# A nanobody against a CBS domain-containing protein

The surface this nanobody covers is an exposed strand and the loops and helices around it, where hydrophobic patches lie among acidic side chains. It belongs to our target, a CBS domain-containing protein from Euryarchaeota.

Here is the target: MQKDYREVLGKFYETKIKEIMEKRPWDIPHLKQDAEINDVIASLRDKHHVWIVNSEESEKLVGVITEKDILGIFAHPEDFGYKPSPKAIPSLYHGTAGNAESVMTKKVITCNLEATVKDVVTTMTKYDVRRLPVIDENEKILGEVTLMDLINKFMSVAYQYGKRV

And the starting nanobody: QVQLVESGGGLVQAGGSLRLSCAASGSISGIKSMGWYRQAPGKQRELVAVITRSGGTYYADSVEGRSTISSDNAKNTVYLQLSSLKPEDTAVYYCNAATYGDIRILGAPQYWGQGTQVTVSS

Here is the predicted structure of the unmutated complex.
């Protein structure tokens, strides 16, 4: 490995997310917020997450559901004892996890196309997330950037730097 | 609550120039960027230019090299100078103020003005 990554990192950090998005595969998992819970569960069979969009405003991002969120809805009520349900936690057993809206996380950290790789890496580290949705000024989802996308970009930059040396 | 008041729109001949102004008032302490968007009839609204509180600027490719965004922080006013105007620049221009930059929590507030018409005649 090369001793000094600072030149590679400089180039990597200044890359705009729009450059990464131009090379991104076209398959972005998403469902409408009124999607039935069975469709949500089915979508997560081979995905780690699904973006949730507004049912009435096409492609406006309103939330995300991860495989971790699905674990919460599988929980048996007896694991909470005889206590009242804490804070209306959605549950398949009680029928309160009926659709995507009922189980989704609404506080979603996002970026736009003008964000840099430096901004995205900083954000992923700060919030302990490995993906960010890419949205426009109206919160319409345009795609996503993942840690794998960043890894692939970093390797591309490092390869180009190595050939020039 | 933030109010945005635009001015400076109008009719101009191709090749001419205009300066748009947007004055912000109200609860403006949380504003991190201000900018201009435009919407031509039958088209989606598109970014024109943005300026951050620290002075960083962004320009859409369609106006790069013939537009300048600037701010007067003492007056909470943002200006967009457009030159070498083309008929394709005809649109309603909207002032925008956002409480976020390129990273945001979903639903973070932004504010829009009522728009000012710019018409470029050939």
């Amino acid at each position: 490995m090369q001793k000094d990554y600072r030149e590679v990192l400089g180039k990597f950090y200044e890359t705009k997310i729009k450059e990464i998005m131009e090379k991104r595969p076209w398959d972005i998992p998403h469902l409408k917020q009124d999607a039935e819970i069975n469709d949500v569960i089915a979508s997560l069979r081979d995905k780690h997450h699904v973006w949730i969009v507004n049912s009435e405003e096409s492609e406006k991002l309103v939330g995300v559901i991860t495989e971790k969120d699905i674990l919460g809805i599988f929980a048996h009520p007896e694991d909470f004892g005889y206590k009242p349900s804490p804070k209306a936690i959605p549950s398949l057993y009680h029928g309160t996890a009926g659709n995507a809206e009922s189980v989704m996380t609404k506080k979603v950290i996002t970026c736009n196309l003008e964000a840099t790789v430096k901004d995205v890496v900083t954000t992923m580290t700060k919030y302990d997330v490995r993906r960010l949705p890419v949205i426009d000024e109206n919160e319409k989802i345009l795609g996503e950037v993942t840690l794998m996308d960043l890894i692939n970009k970093f390797m591309s930059v490092a390869y180009q730097y190595g050939k020039r040396v | 609550q933030v109010q945005l008041v635009e001015s400076g729109g109008g009719l101009v001949q191709a090749g001419g120039s205009l300066r748009l102004s947007c004055a912000a008032s109200g609860s403006i302490s949380g504003i991190k960027s201000m900018g201009w968007y435009r919407q031509a009839p039958g088209k989606q609204r598109e970014l024109v230019a943005v300026i951050t509180r620290s002075g960083g600027t962004y320009y859409a490719d369609s106006v790069e090299g013939r537009s300048t965004i600037s701010s007067d922080n003492a007056k909470n006013t943002v200006y967009l100078q457009l030159s070498s105007l083309k008929p394709e620049d005809t649109a309603v221009y909207y002032c925008n103020a956002a409480t976020y930059g390129d990273i945001r929590i979903l639903g973070a507030p932004q504010y829009w003005g009522q728009g000012t018409q710019v018409t470029v005649s050939s």

Every structure and outcome here is a computed prediction, untested by experiment. Residues are numbered sequentially along each chain, not by an antibody scheme.

At the start, the binder's CDR3 pairs its backbone with target Val108, Thr110 and Asn112, while CDR2 meets target Glu114. Each variant applies its swaps to the running best, initially this design.

## CDR2 beside target Glu114

With Y58R in place, the binder is predicted to bind better. Its Tyr58 rests against target Glu114, and arginine does the same, while binder Gln110 loses a hydrogen bond to the backbone of target Glu137. A positive charge probably suits this acidic neighbourhood, although no salt bridge appears. We carry Y58R forward.

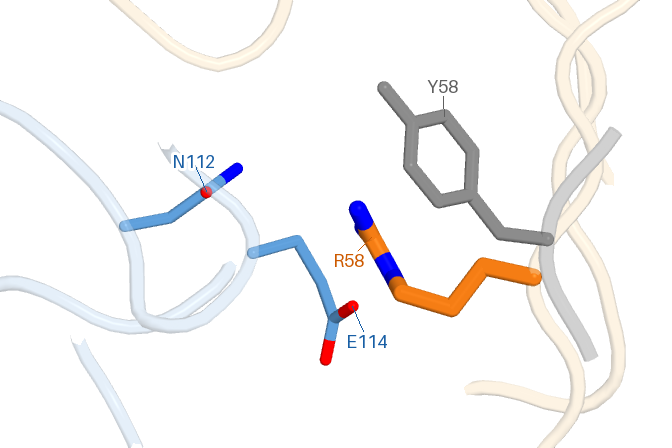
Y58R near target Asn112 and Glu114, with the old side chain gray, the new one orange and target residues blue. Only one of the repeated predictions is pictured each time, with dashes for its possible hydrogen bonds; the description keeps to bonds found in a majority of the models.

## CDR3 along the target strand

Introducing D102Y+G107P sharply lowers predicted affinity. Binder Asp102 hydrogen-bonds to target Asn112, and the Gly107 backbone to target Glu139. The variant cannot be placed reliably, so we have no new contacts to read. Proline lacks an amide hydrogen and restricts the backbone, making it a suspect, but the swaps are not separated.

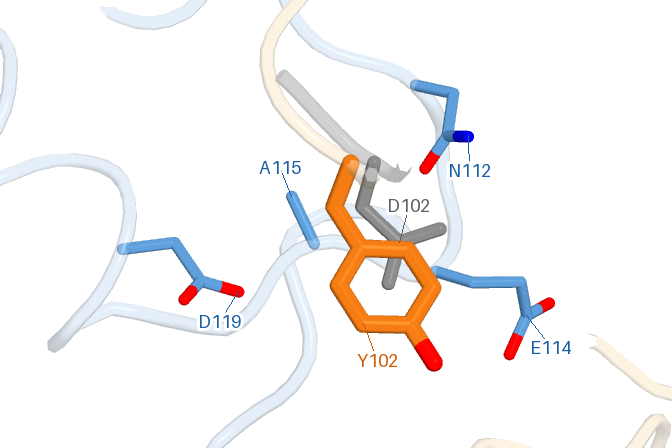
D102Y beside target Asn112, Glu114, Ala115 and Asp119.

When introduced alone, I105T severely impairs modelled binding. Binder Ile105 lies against target Lys107 and Ile109; with threonine, no dependable complex emerges. Threonine keeps the branching but is smaller and polar, so hydrophobic coverage seems to matter here.

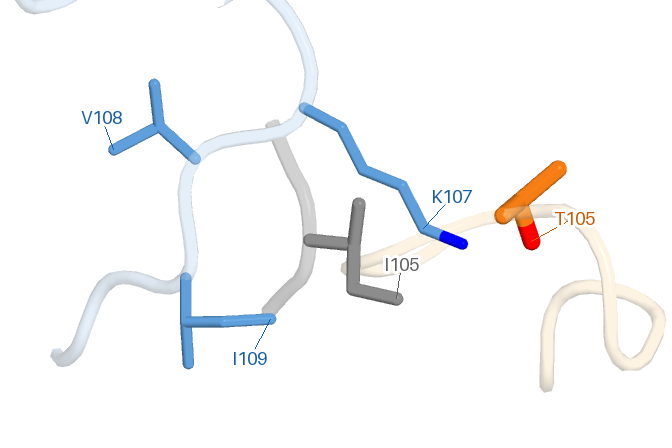
I105T laid onto the earlier pose, near target Lys107, Val108 and Ile109.

For the I105L+G107A variant, binding is expected to fall far below the running best. Its placement is uncertain. Leucine reshapes the side chain facing target Ile109, and alanine adds a methyl group where the binder's backbone bonds to target Glu139. Either could disturb the fit.

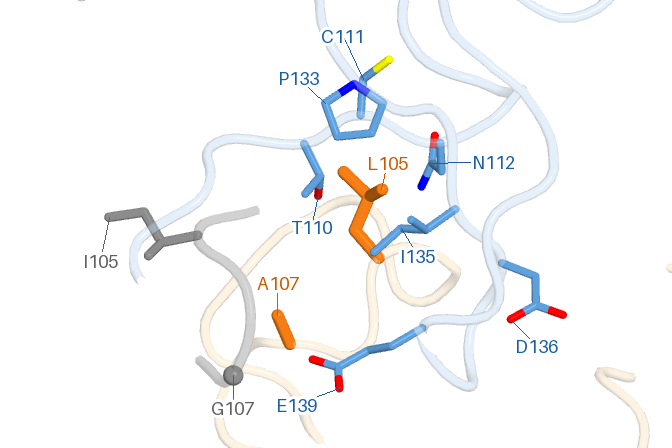
I105L+G107A superimposed on the earlier pose, with target Thr110, Ile135 and Glu139.

With D102G+L106R, the binder is predicted to underperform the running best badly. Binder Leu106 nestles among target Leu61, Val62 and Val108, and the variant finds no convincing position. Arginine would bring charge into that hydrophobic patch, while glycine would remove a side-chain bond to target Asn112 and might loosen the loop.

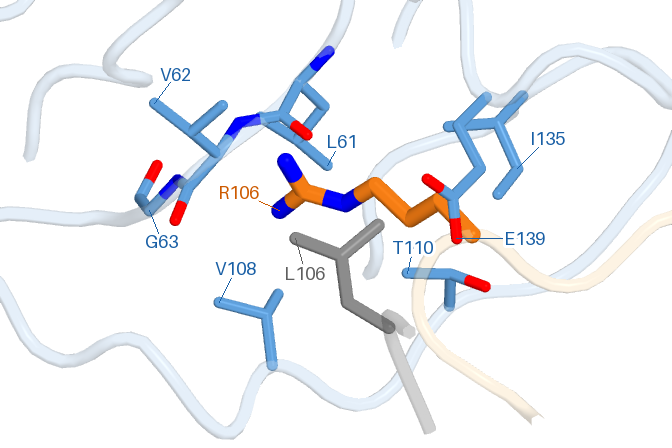
L106R laid onto the earlier pose, among target Leu61, Val62 and Val108.

Carrying I103K+L106R, the binder is expected to attach far less firmly. Binder Ile103 sits against target Cys111, Asp119 and Thr123, so both swaps put charges in place of hydrophobic contact residues. That may explain why no clear binding mode survives. The running best still carries only Y58R.

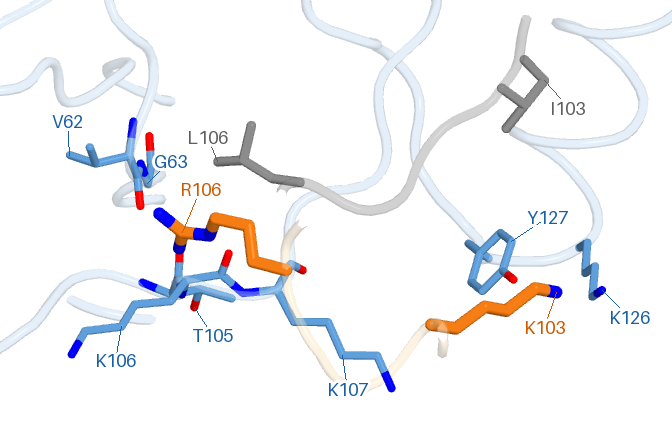
I103K+L106R superimposed on the earlier pose, with target Val62, Lys106, Lys126 and Tyr127.

## Around target Asn112 and Asp119

With G101L+D102E in place, the binder is predicted to bind about the same. Binder position 101 only grazes target Asn112 as either glycine or leucine. Glu102 keeps the backbone pairing with Asn112, loses the side-chain hydrogen bond, and still holds a negative charge near target Asp119. That side-chain bond therefore looks dispensable. Neither swap is kept.

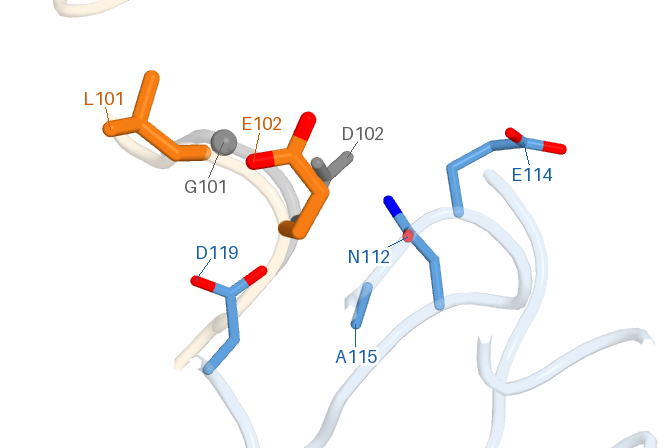
G101L+D102E beside target Asn112, Glu114, Ala115 and Asp119.

Introducing D102F+A108S raises predicted affinity. Binder Phe102 keeps the backbone pairing and lies against target Glu114, Ala115 and Asp119, without aspartate's charge repulsion. Binder Ser108 brushes target Glu139, where alanine made no lasting contact.

Nearby, binder Arg58 gains a salt bridge with target Asp119 and a hydrogen bond to the Glu114 backbone, and binder Leu47 now meets Glu114 too. Removing an acid plausibly lets this whole region settle, though we cannot credit either swap alone. Both join the running best.

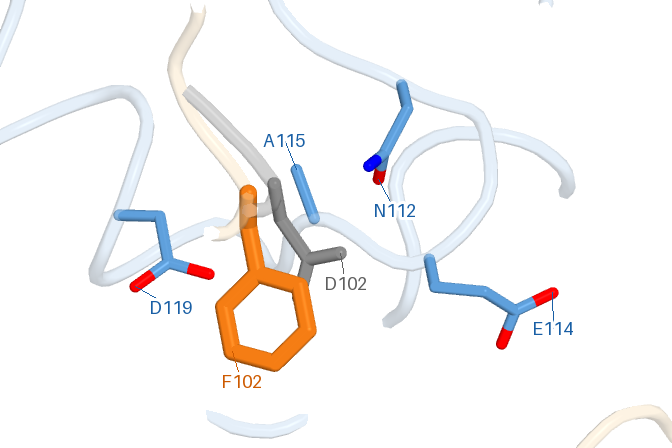
D102F with target Asn112, Glu114, Ala115 and Asp119.

## CDR2 and the hydrophobic patch

When introduced together, R58D+Y59R greatly impair computed binding. Binder Asp58 gains a salt bridge to target Lys16 but gives up the one to Asp119 and puts negative charge beside Glu114. Binder Arg59 loses the backbone hydrogen bond that Tyr59 makes to Lys16, and binder Asp61 loses its salt bridge to target Lys18. The charge reversal is a likely contributor.

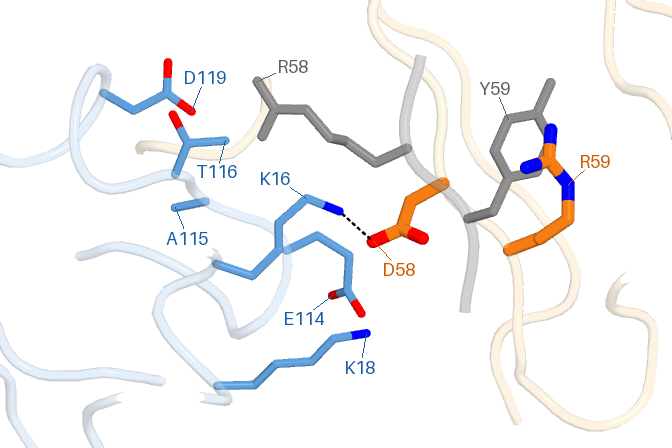
R58D+Y59R near target Lys16, Lys18, Glu114 and Asp119.

Once we make R58Q+L106F, binding is expected to drop steeply. No trustworthy arrangement is found. Glutamine cannot retain the salt bridge to target Asp119, and phenylalanine may be too bulky for leucine's place against target Leu61, Val62 and Val108.

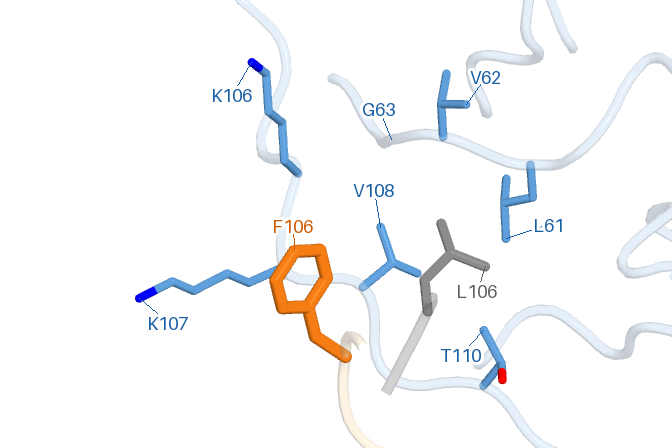
L106F among target Leu61, Val62, Val108 and Thr110.

With Y59F, the modelled binder appears to match the running best. The backbone hydrogen bond from binder Tyr59 to target Lys16 gives way to glancing contacts with Lys16 and Glu114. Neither that bond nor the hydroxyl seems important, and tyrosine stays.

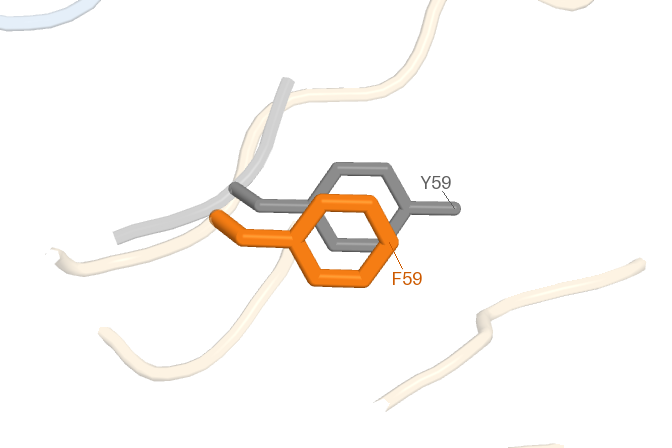
Y59F, with no target residue close enough to draw.

Carrying S54D+G56I, the binder is predicted to attach more firmly. Neither CDR2 position touches the target consistently, before or after. Over in CDR3, the Gly101 backbone gains a hydrogen bond to target Asn112, and binder Phe102 now leans on that residue too. The effect may be indirect, but the contacts don't explain how. We keep both swaps.

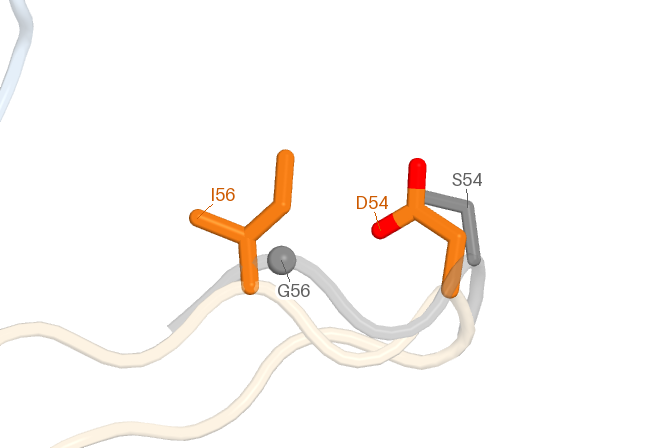
S54D+G56I, with no target residue within drawing distance.

## The side chains of CDR3

With I103H+G107W in place, the binder is predicted to bind much worse. The complex cannot be modelled with confidence. Histidine brings a polar ring to where binder Ile103 meets target Cys111 and Thr123, and tryptophan adds great bulk where the backbone approaches target Glu139. Either could be responsible.

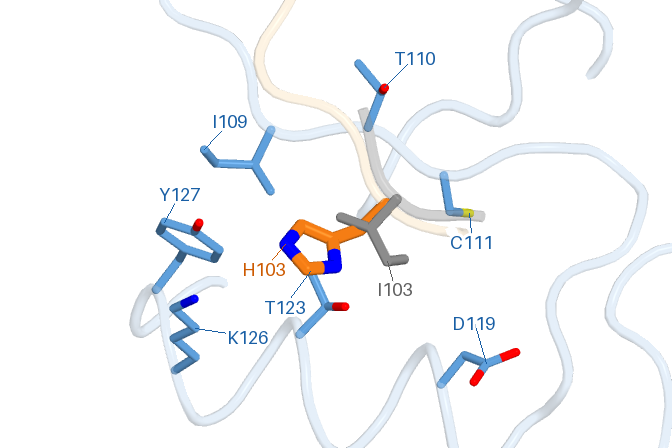
I103H near target Cys111, Asp119 and Thr123.

Introducing I103F+L106T greatly lowers computed affinity, again leaving the binder without a settled position. Phenylalanine may crowd the site by target Cys111, while threonine would cover less of the patch around target Val62. Positions 103 and 106 never change alone, so their individual importance remains an inference.

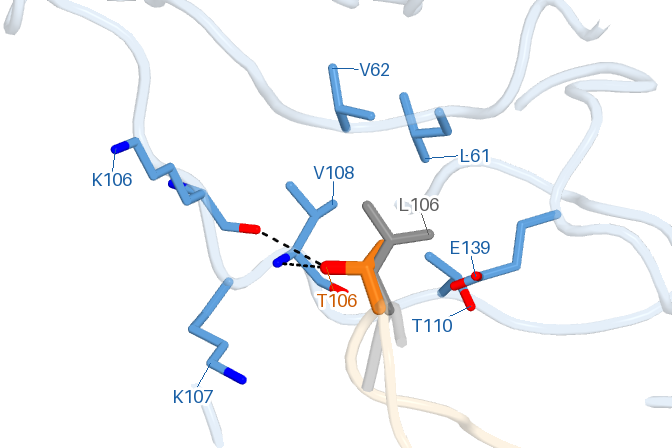
L106T beside target Leu61, Val62, Val108 and Glu139.

When introduced by itself, R104N strongly impairs predicted binding. Binder Arg104 forms a salt bridge with target Glu139 and a hydrogen bond to the backbone of target Glu137. Asparagine loses both, though the backbone bonds to target Thr110 remain, and binder Ile105 slips off target Ile109. Backbone pairing apparently cannot make up for arginine's reach and charge.

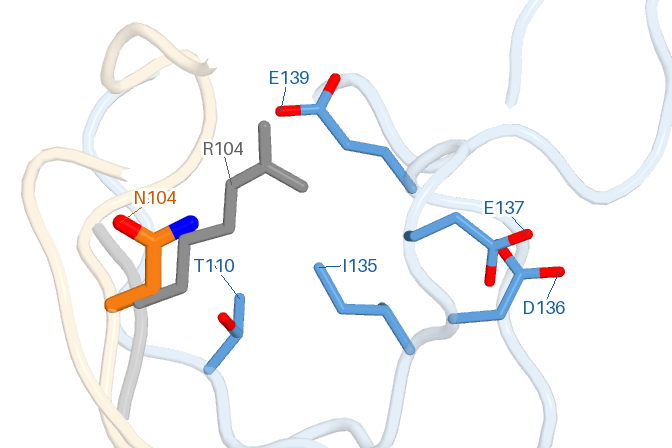
R104N with target Thr110, Glu137 and Glu139.

For the I28L+I105L variant, binding is expected to decrease relative to the running best. Binder position 28, in CDR1, has no lasting target contact either way, and Leu105 meets target Lys107 and Ile109 just as isoleucine does. The contacts leave the loss unexplained. Isoleucine's preference for extended backbones may matter, but we cannot exclude an effect of I28L.

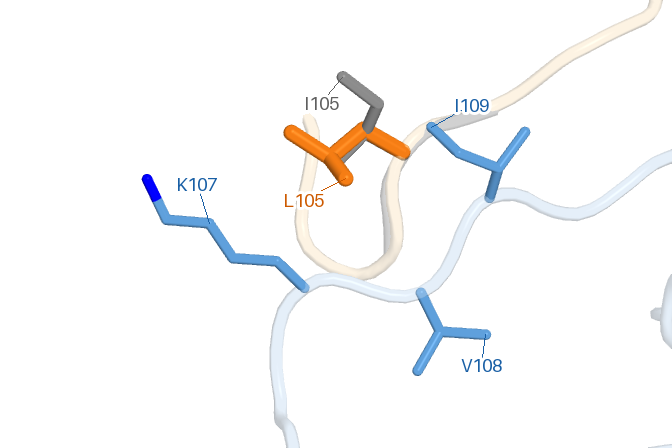
I105L beside target Lys107, Val108 and Ile109.

## CDR2 between target Glu114 and Asp119

With R58Y, the binder is predicted to fall well short of the running best. The restored tyrosine still rests on target Glu114, but loses arginine's bond to that backbone and its salt bridge to Asp119. In the framework, Leu47 leaves target Glu114, and Arg45 lets go of target Glu137 and Asn138. This loss exceeds the original gain from Y58R, perhaps because arginine has since acquired more partners.

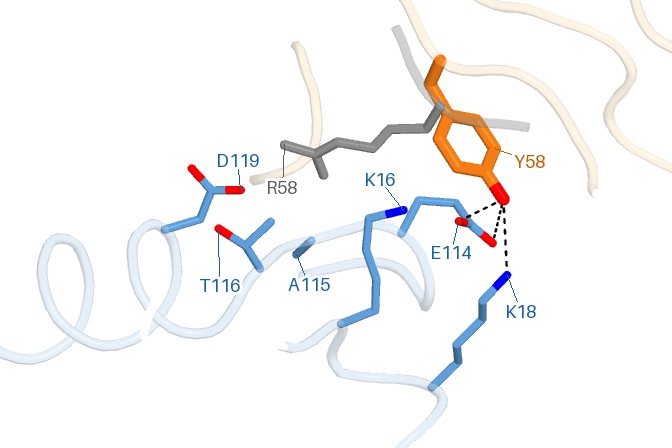
R58Y near target Glu114, Thr116 and Asp119.

## The whole interface

The best design overall carries S54D+G56I+Y58R+D102F+A108S. It is predicted to bind far better than the start, with a confidently modelled interface.

Its sequence is: QVQLVESGGGLVQAGGSLRLSCAASGSISGIKSMGWYRQAPGKQRELVAVITRDGITRYADSVEGRSTISSDNAKNTVYLQLSSLKPEDTAVYYCNAATYGFIRILGSPQYWGQGTQVTVSS

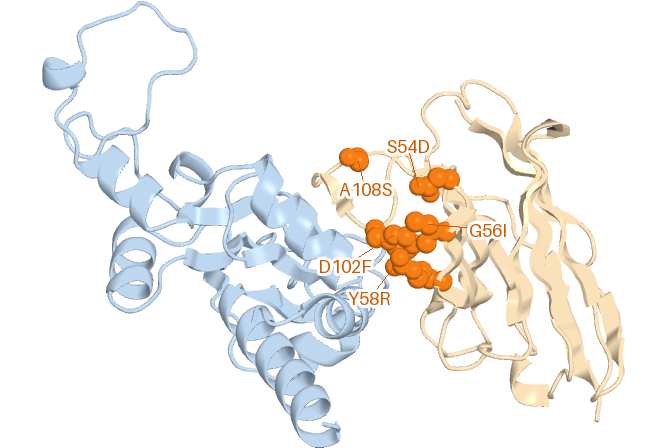
The final complex, with the target pale blue, the binder pale orange and side chains that differ from the start as orange spheres.

So what does this target want? The predictions favor a CDR3 that pairs its backbone with target Val108, Thr110 and Asn112 and presents aliphatic side chains: Ile103 toward target Cys111 and Thr123, Ile105 toward target Ile109, and Leu106 toward target Leu61 and Val62. They also favor keeping binder Gly107, although it only changes alongside other swaps.

Around that core, they favor long, positive side chains facing the acids, with binder Arg104 reaching target Glu139 and binder Arg58 reaching target Asp119. At binder position 102, phenylalanine is preferred to an acid, at least together with Ser108. Binder Asp54 and Ile56 help as a pair, for reasons that remain unclear.

The predictions argue against replacing either arginine or making position 105 polar. More tentatively, because those swaps come in pairs, they argue against charged, polar or aromatic residues at 103 and 106, and against added bulk at 107.